# Reshaping a nanobody against a bacterial response regulator

The target is a response regulator from the Terrabacteria group, possibly a single domain of it. Its site spans a helix, a neighbouring strand and nearby loops. The binder is a nanobody, numbered sequentially along its chain.

Target sequence: MKSGDFAGVPRGRSVALVSDDLMFASQLQAAMRRARGSFALVVGDAVPQVTTLFVDLNTDPARRLELVATLRTQRPFLEIIGFCHHADRELRRRALALGATRVVNNGALQRVALRLAGVQIGETS

Starting nanobody: EVQLVESGGGLVQTGDSLRLSCAASGSTFPFIIMAWFRQAPGKQRELVARVDDGLNTKYADFAKVRFTISRDTAKQTVYLQMSSLRPEDTAVYYCAVVPLQQLYWGQGTQVTVSS

Predicted complex (target, then binder):
Amino acid sequence: MKSGDFAGVPRGRSVALVSDDLMFASQLQAAMRRARGSFALVVGDAVPQVTTLFVDLNTDPARRLELVATLRTQRPFLEIIGFCHHADRELRRRALALGATRVVNNGALQRVALRLAGVQIGETS
Amino acid sequence: EVQLVESGGGLVQTGDSLRLSCAASGSTFPFIIMAWFRQAPGKQRELVARVDDGLNTKYADFAKVRFTISRDTAKQTVYLQMSSLRPEDTAVYYCAVVPLQQLYWGQGTQVTVSS
Repeated sequence: MKSGDFAGVPRGRSVALVSDDLMFASQLQAAMRRARGSFALVVGDAVPQVTTLFVDLNTDPARRLELVATLRTQRPFLEIIGFCHHADRELRRRALALGATRVVNNGALQRVALRLAGVQIGETS
Repeated sequence: EVQLVESGGGLVQTGDSLRLSCAASGSTFPFIIMAWFRQAPGKQRELVARVDDGLNTKYADFAKVRFTISRDTAKQTVYLQMSSLRPEDTAVYYCAVVPLQQLYWGQGTQVTVSS
């Protein structure tokens, strides 16, 4: 029997967030709890081992772009989702060039979080 | 593990002041972030103010003049001094803390400002 998954046991995804936006942090934490996954709010530069990383490019974009580039080099399969204001076209282009998997508009964040939570586990009591 | 106890809410008149307190426990090291949020009926929860372990503060625009956040590291307590209260400040006020990489919420304390 190989290691790995049990059929019928819920599987969680692991998500980290680099952001000063505690409201989005709360929403994402709640979504991951409902999905029986894990969530870590990153303070500083220490990003834990996760399958998906959200990076808030609305603040401190130079440092956070550098983090994206570094993480892409170190973790070729990490899903990196940047987010910023829809008008920040240059920031979006740079993030993608440096290795972000996607860059979404701030207005799309709630929908992205819900899709991440809903893909793995039902929410019925 | 982490427990938060909010206090200081209540019913007040327009122009009054209130001081909210949130005592945090269950962490062996200082909280990296302590914050206040509020949620009015039918609205989304919103940041009021936050303070980090370097004492850097950030305020929502509506709070910049009338509200002051502070913390007492020895008591692991965060405060929100609210002055010149208005009916639109009526909301449940929530304490939030980050001891490491997790966000924890209090159960909230109601503030009601009557005309």

All structures and binding outcomes here are computer predictions, with nothing measured. Each mutant is built on the incumbent, the best design so far, and compared with it.

## CDR3 against the helix

The first mutant changes the binder's leucine 103 to threonine. Leu103 rests on the target's Ser26, and its backbone hydrogen-bonds to target Gln29. Predicted affinity decreases. The mutant has no reliable pose, perhaps because threonine is too short and polar to cover the helix.

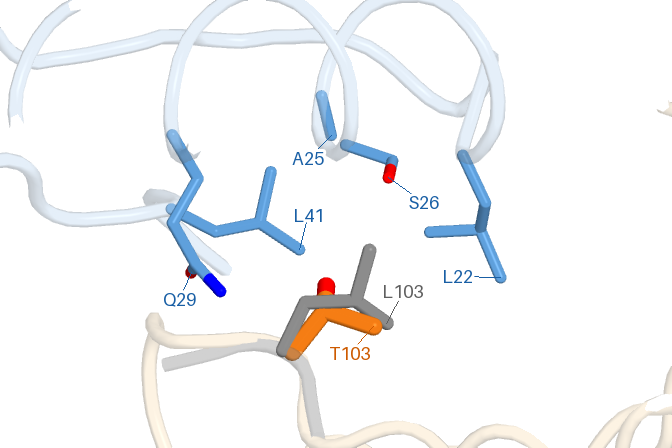
Leucine 103 to threonine, overlaid on the incumbent's pose near target Ser26 and Gln29, with the old side chain gray, the new one orange and target residues blue. Throughout, dashed lines are the polar contacts of just the one model drawn; the description keeps to bonds found in a majority of the models.

The next pairs that substitution with glutamine 102 to tryptophan. Gln102 hydrogen-bonds to the backbone of target Phe39. The predicted effect is negative, and the pose is again uncertain. Since Thr103 does this alone, tryptophan cannot be judged.

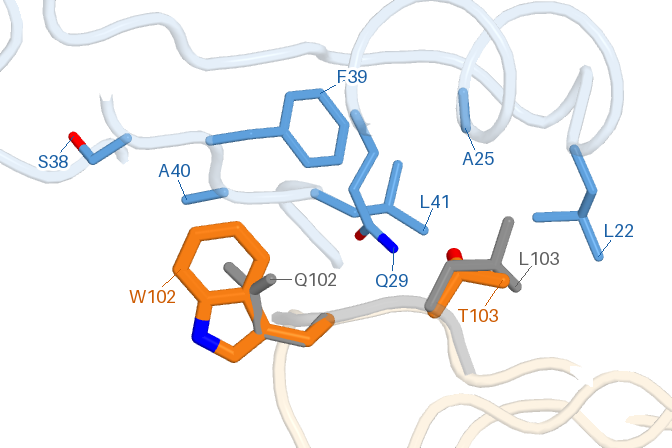
Glutamine 102 to tryptophan and leucine 103 to threonine, overlaid on the incumbent's pose near target Gln29 and Phe39.

Changing leucine 103 to arginine puts a long, charged side chain where leucine meets target Ser26. Predicted affinity falls. No dependable pose emerges, which suggests that length cannot replace leucine's compact hydrophobic shape.

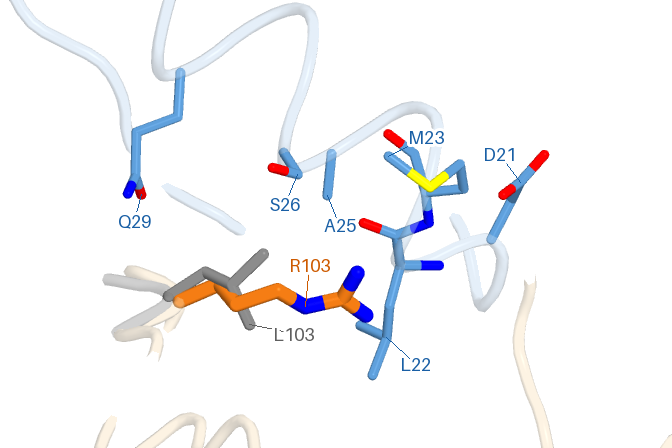
Leucine 103 to arginine, overlaid on the incumbent's pose near target Leu22, Ser26 and Gln29.

## Around Leu22, Leu41 and Asp20

In CDR1, isoleucine 33 to leucine alters a residue lying against target Leu22. Predicted affinity is essentially unchanged, and the incumbent stays. Leu33 has no consistent contact, and the binder's Val98 and Gln101 stop packing against target Leu41. These losses do not explain the even result.

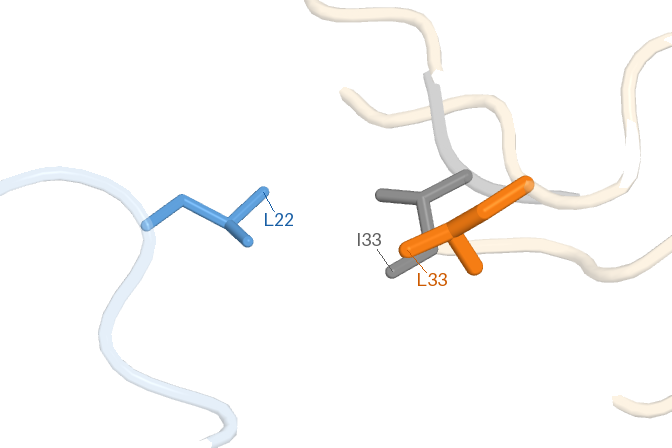
Isoleucine 33 to leucine, beside target Leu22.

Valine 98 to proline replaces a CDR3 side chain that leans on target Leu41. The predicted effect is negative. The binder has no settled pose, possibly because proline constrains the backbone and covers Leu41 differently.

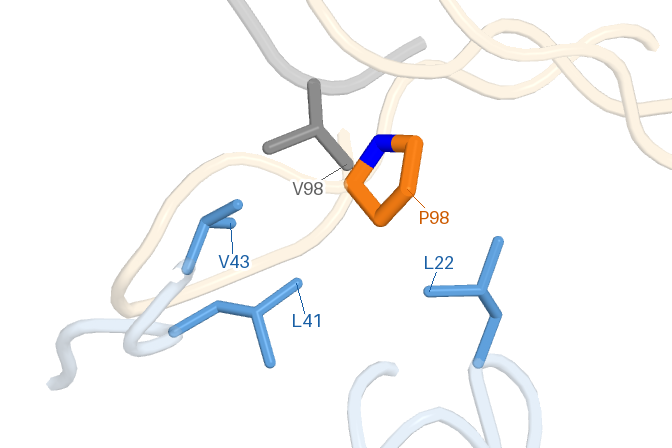
Valine 98 to proline, overlaid on the incumbent's pose near target Leu22, Leu41 and Val43.

Leucine 103 to proline revisits the contacts with target Ser26 and Gln29. Predicted affinity drops, and the placement is unreliable. With polar, charged and cyclic replacements all faring poorly, leucine's own size and shape probably matter here.

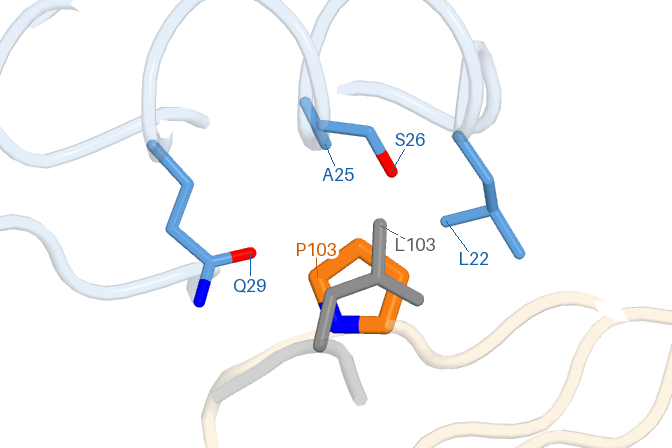
Leucine 103 to proline, near target Ala25, Ser26 and Gln29.

In CDR2, arginine 50 to glycine removes a side chain that lies against target Asp20, forming a salt bridge with it and a hydrogen bond to its backbone. The predicted effect is negative. No convincing pose remains, so this charge pair likely helps position the nanobody.

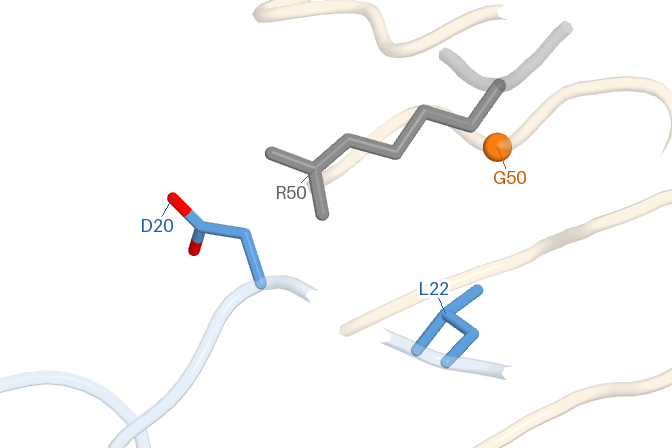
Arginine 50 to glycine, near target Asp20 and Leu22.

## CDR1 beside Val43

Isoleucine 32 to glutamate changes a residue touching target Val43. Predicted affinity increases greatly, and this mutant becomes the incumbent. Glu32 still touches Val43, while the binder's Gln101 gains a hydrogen bond to the backbone of target Ala46. Ile33 now lies against Val43 too. Glutamate makes no salt bridge, so the gain may come from a slight reseating of the binder.

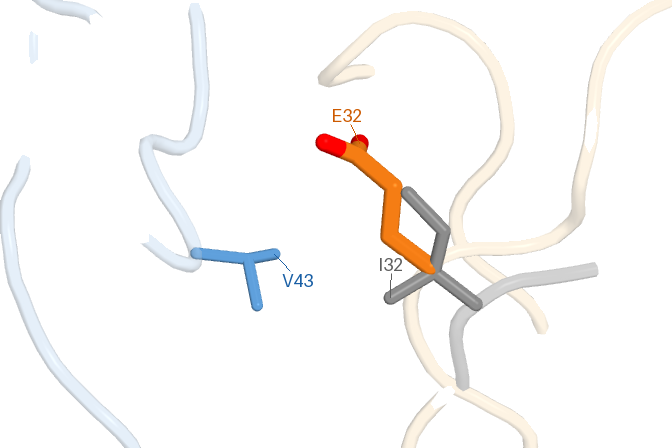
Isoleucine 32 to glutamate, beside target Val43.

The next mutant combines glutamate 32 to methionine with isoleucine 33 to valine, both at contacts with target Val43. The predicted effect is strongly negative. Both new residues still reach Val43, but the binder's Leu103 loses a contact with target Ala25. Position 32 may prefer a charged tip to hydrophobic isoleucine or methionine, although Val33 could also be responsible.

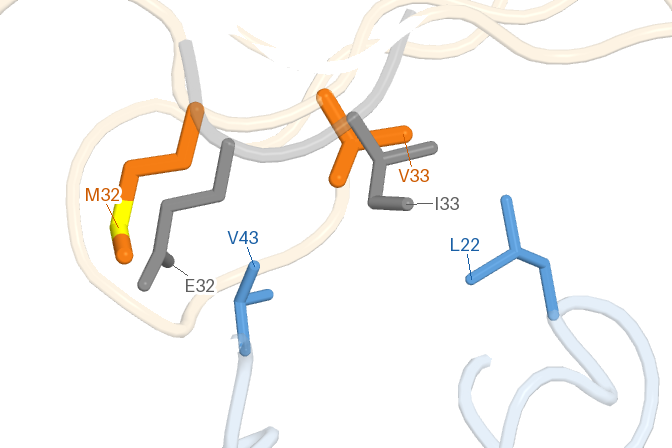
Glutamate 32 to methionine and isoleucine 33 to valine, near target Leu22 and Val43.

## The strand and the surrounding loops

Glycine 54 to lysine comes together with glutamine 101 to tyrosine. Gly54 has no regular target contact. Gln101 packs against target Ala40 and Leu41, pairs backbone to backbone with Leu41, and hydrogen-bonds to the Ala46 backbone.

Predicted affinity increases, and both substitutions enter the incumbent. Tyr101 keeps both hydrogen bonds and lies across target Ala40, Val42 and Pro48, while Lys54 makes no lasting contact. An aromatic ring suits that nonpolar surface, but neither substitution is tested alone, so the credit cannot be assigned.

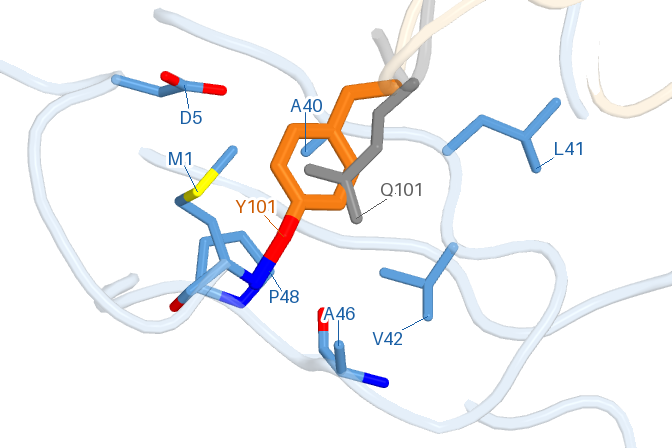
Glutamine 101 to tyrosine, among target Ala40, Leu41, Val42, Ala46 and Pro48.

Threonine 28 to arginine alters a CDR1 residue with no consistent target contact. The predicted effect is neutral, so the incumbent stays. Arg28 finds no partner either, which probably explains why its charge matters so little.

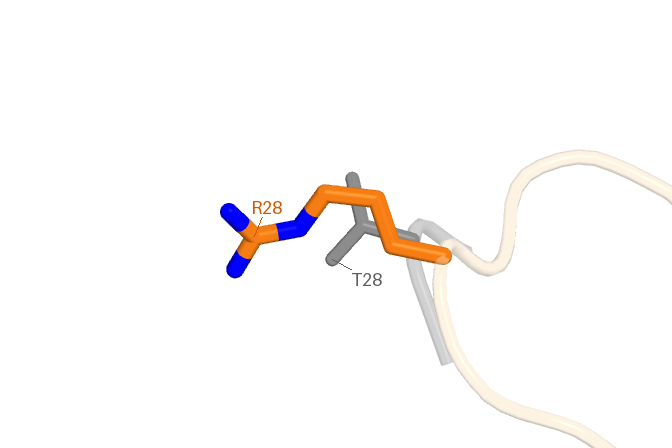
Threonine 28 to arginine, with no target residue close enough to show.

Valine 98 to glutamate returns to the contact with target Leu41. Predicted affinity decreases sharply. The mutant lacks a credible pose, plausibly because a carboxylate pressed against leucine gives up water without gaining a partner.

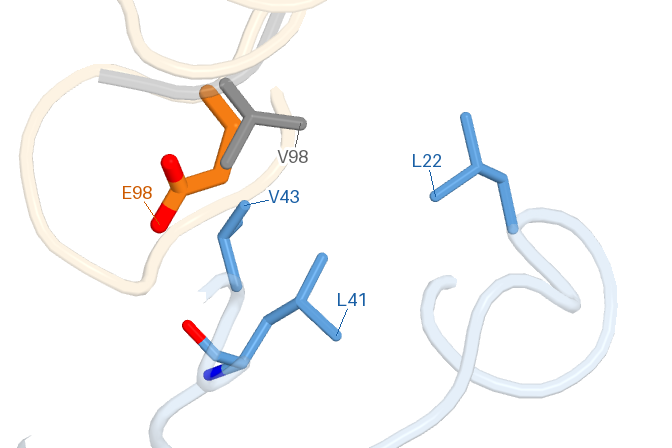
Valine 98 to glutamate, near target Leu22, Leu41 and Val43.

Another mutant joins valine 98 to phenylalanine with glutamine 102 to valine. The old residues meet target Leu41 and the Phe39 backbone, respectively. The predicted effect is strongly negative. Phe98 reaches both Leu41 and Val43, while Val102 loses the hydrogen bond and only grazes target Gln29. Crowding by the ring, the missing bond or both could be the cause.

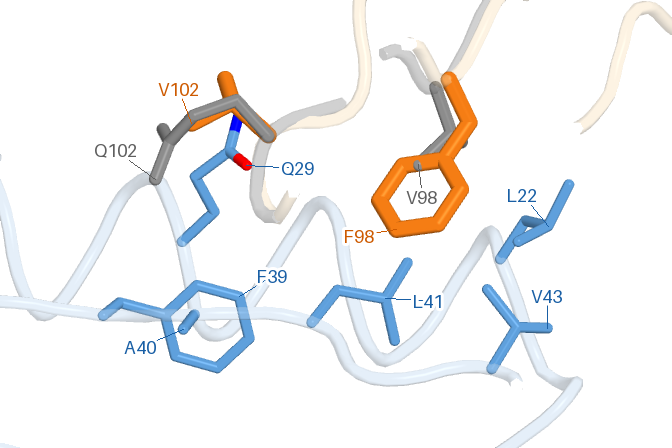
Valine 98 to phenylalanine and glutamine 102 to valine, near target Gln29, Phe39, Leu41 and Val43.

Isoleucine 33 to tyrosine is paired with alanine 35 to aspartate. Ile33 rests on target Val43, and Ala35 just brushes target Leu22. Predicted affinity falls steeply. Tyr33 keeps the Val43 contact and Asp35 makes no stable one. Elsewhere in the binder, Val98 reaches Val43, but Trp105 stops packing against target Ser26. Extra bulk or a charge near Leu22 may shift the binder, and the pair cannot separate these explanations.

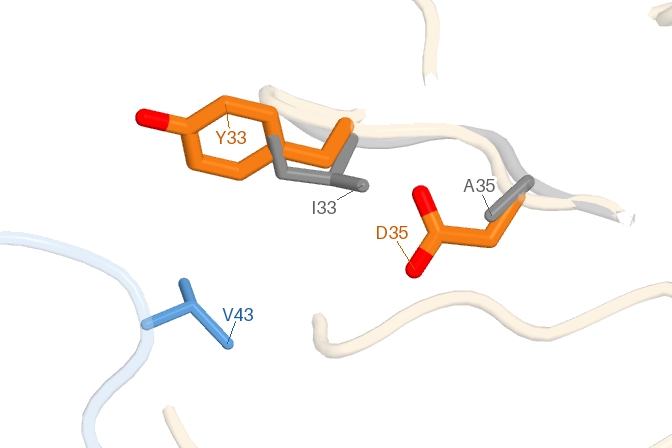
Isoleucine 33 to tyrosine and alanine 35 to aspartate, near target Val43, with the old binder overlaid on the new pose.

## The tip of CDR3

Tyrosine 101 to phenylalanine removes the hydroxyl from a residue that covers target Ala40, Val42 and Pro48 and hydrogen-bonds to the Leu41 and Ala46 backbones. Predicted affinity decreases. The packing and the Leu41 bond survive, but the Ala46 bond goes. The hydroxyl therefore seems valuable, even though the binder's Arg50 recovers a bond to the target's Asp20 backbone that the incumbent lacks.

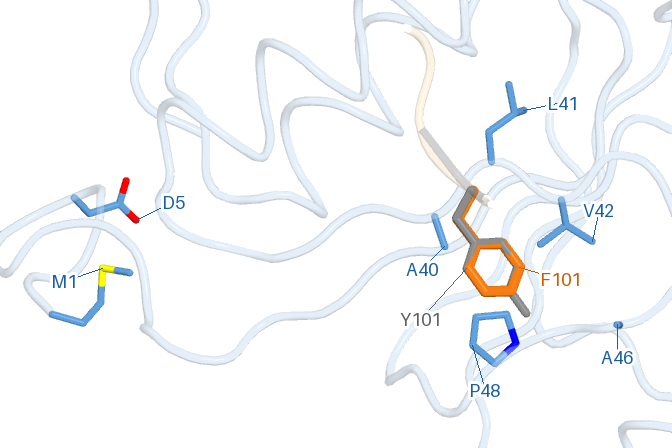
Tyrosine 101 to phenylalanine, among target Ala40, Val42, Ala46 and Pro48.

Leucine 100 to lysine changes a residue with no persistent target contact. Predicted affinity holds level, and the incumbent is kept. Lys100 also stays unengaged, while Arg50 regains its bond to the Asp20 backbone and Leu103 leaves target Ala25. The position appears tolerant.

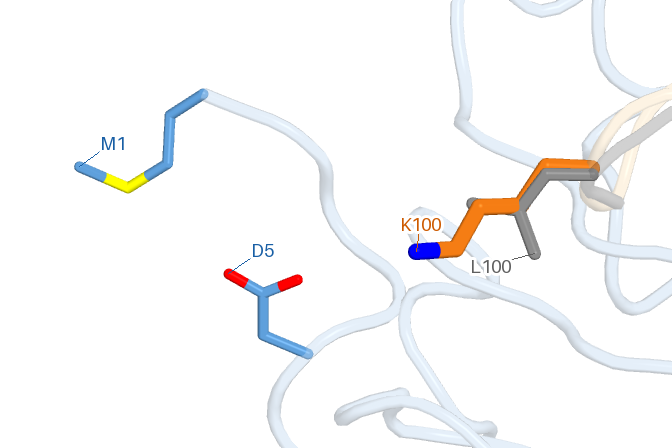
Leucine 100 to lysine, near target Met1 and Asp5.

Proline 99 to valine alters another residue without a regular target contact. The predicted effect is positive, making this mutant the incumbent. Val99 makes no stable contact itself, but neighbouring Val98 now reaches target Val43, and Arg50 bonds to the Asp20 backbone. Both contacts also appear in mutants that fare no better, so they are at most a partial explanation. Removing proline's constraint may let CDR3 settle more comfortably.

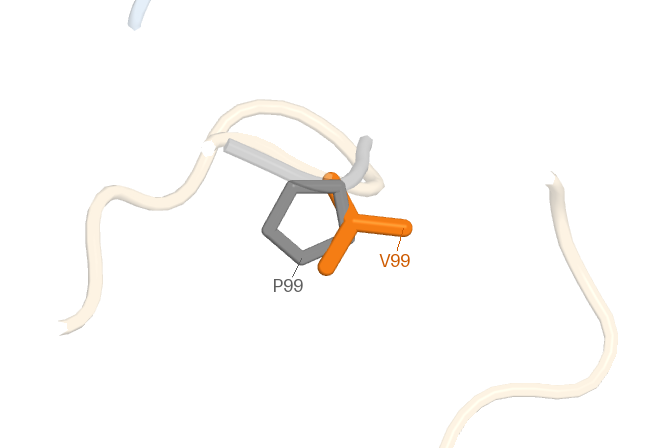
Proline 99 to valine, with no target residue close enough to show.

## What the target wants across the interface

The best design carries isoleucine 32 to glutamate, glycine 54 to lysine, proline 99 to valine and glutamine 101 to tyrosine. Its modelled interface is confident, and its predicted affinity is far above the starting nanobody's.

Final nanobody: EVQLVESGGGLVQTGDSLRLSCAASGSTFPFEIMAWFRQAPGKQRELVARVDDKLNTKYADFAKVRFTISRDTAKQTVYLQMSSLRPEDTAVYYCAVVVLYQLYWGQGTQVTVSS

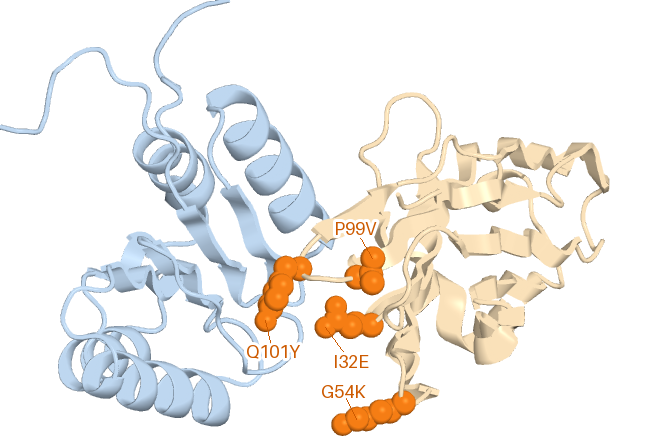
The final complex, with the target pale blue, the binder pale orange and the side chains that differ from the start as orange spheres.

Along the target's strand, the predictions favor a compact hydrophobic residue at binder position 98, with valine against Leu41 and Val43. At 101 they favor tyrosine, whose ring covers Ala40, Val42 and Pro48 while its hydroxyl appears to bond to the Ala46 backbone. Gln102 adds a bond to the Phe39 backbone, though it is never changed alone.

On the helix, they favor leucine at 103, against target Leu22 and Ser26. The binder's Phe37, Arg45 and Trp105 complete the cover of target Leu22, Met23 and Ser26 but remain untested. Elsewhere they favor arginine at 50 for Asp20, glutamate at 32 and an aliphatic residue at 33 beside Val43, and valine over proline at 99. Positions 28 and 100 accept a positive charge without benefit.

The predictions argue against proline or glutamate at 98, threonine, arginine or proline at 103, and stripping away either the Arg50 side chain or the Tyr101 hydroxyl. Large aromatics at 33 and 98 and aspartate at 35 also warrant caution, although that evidence comes only from paired substitutions.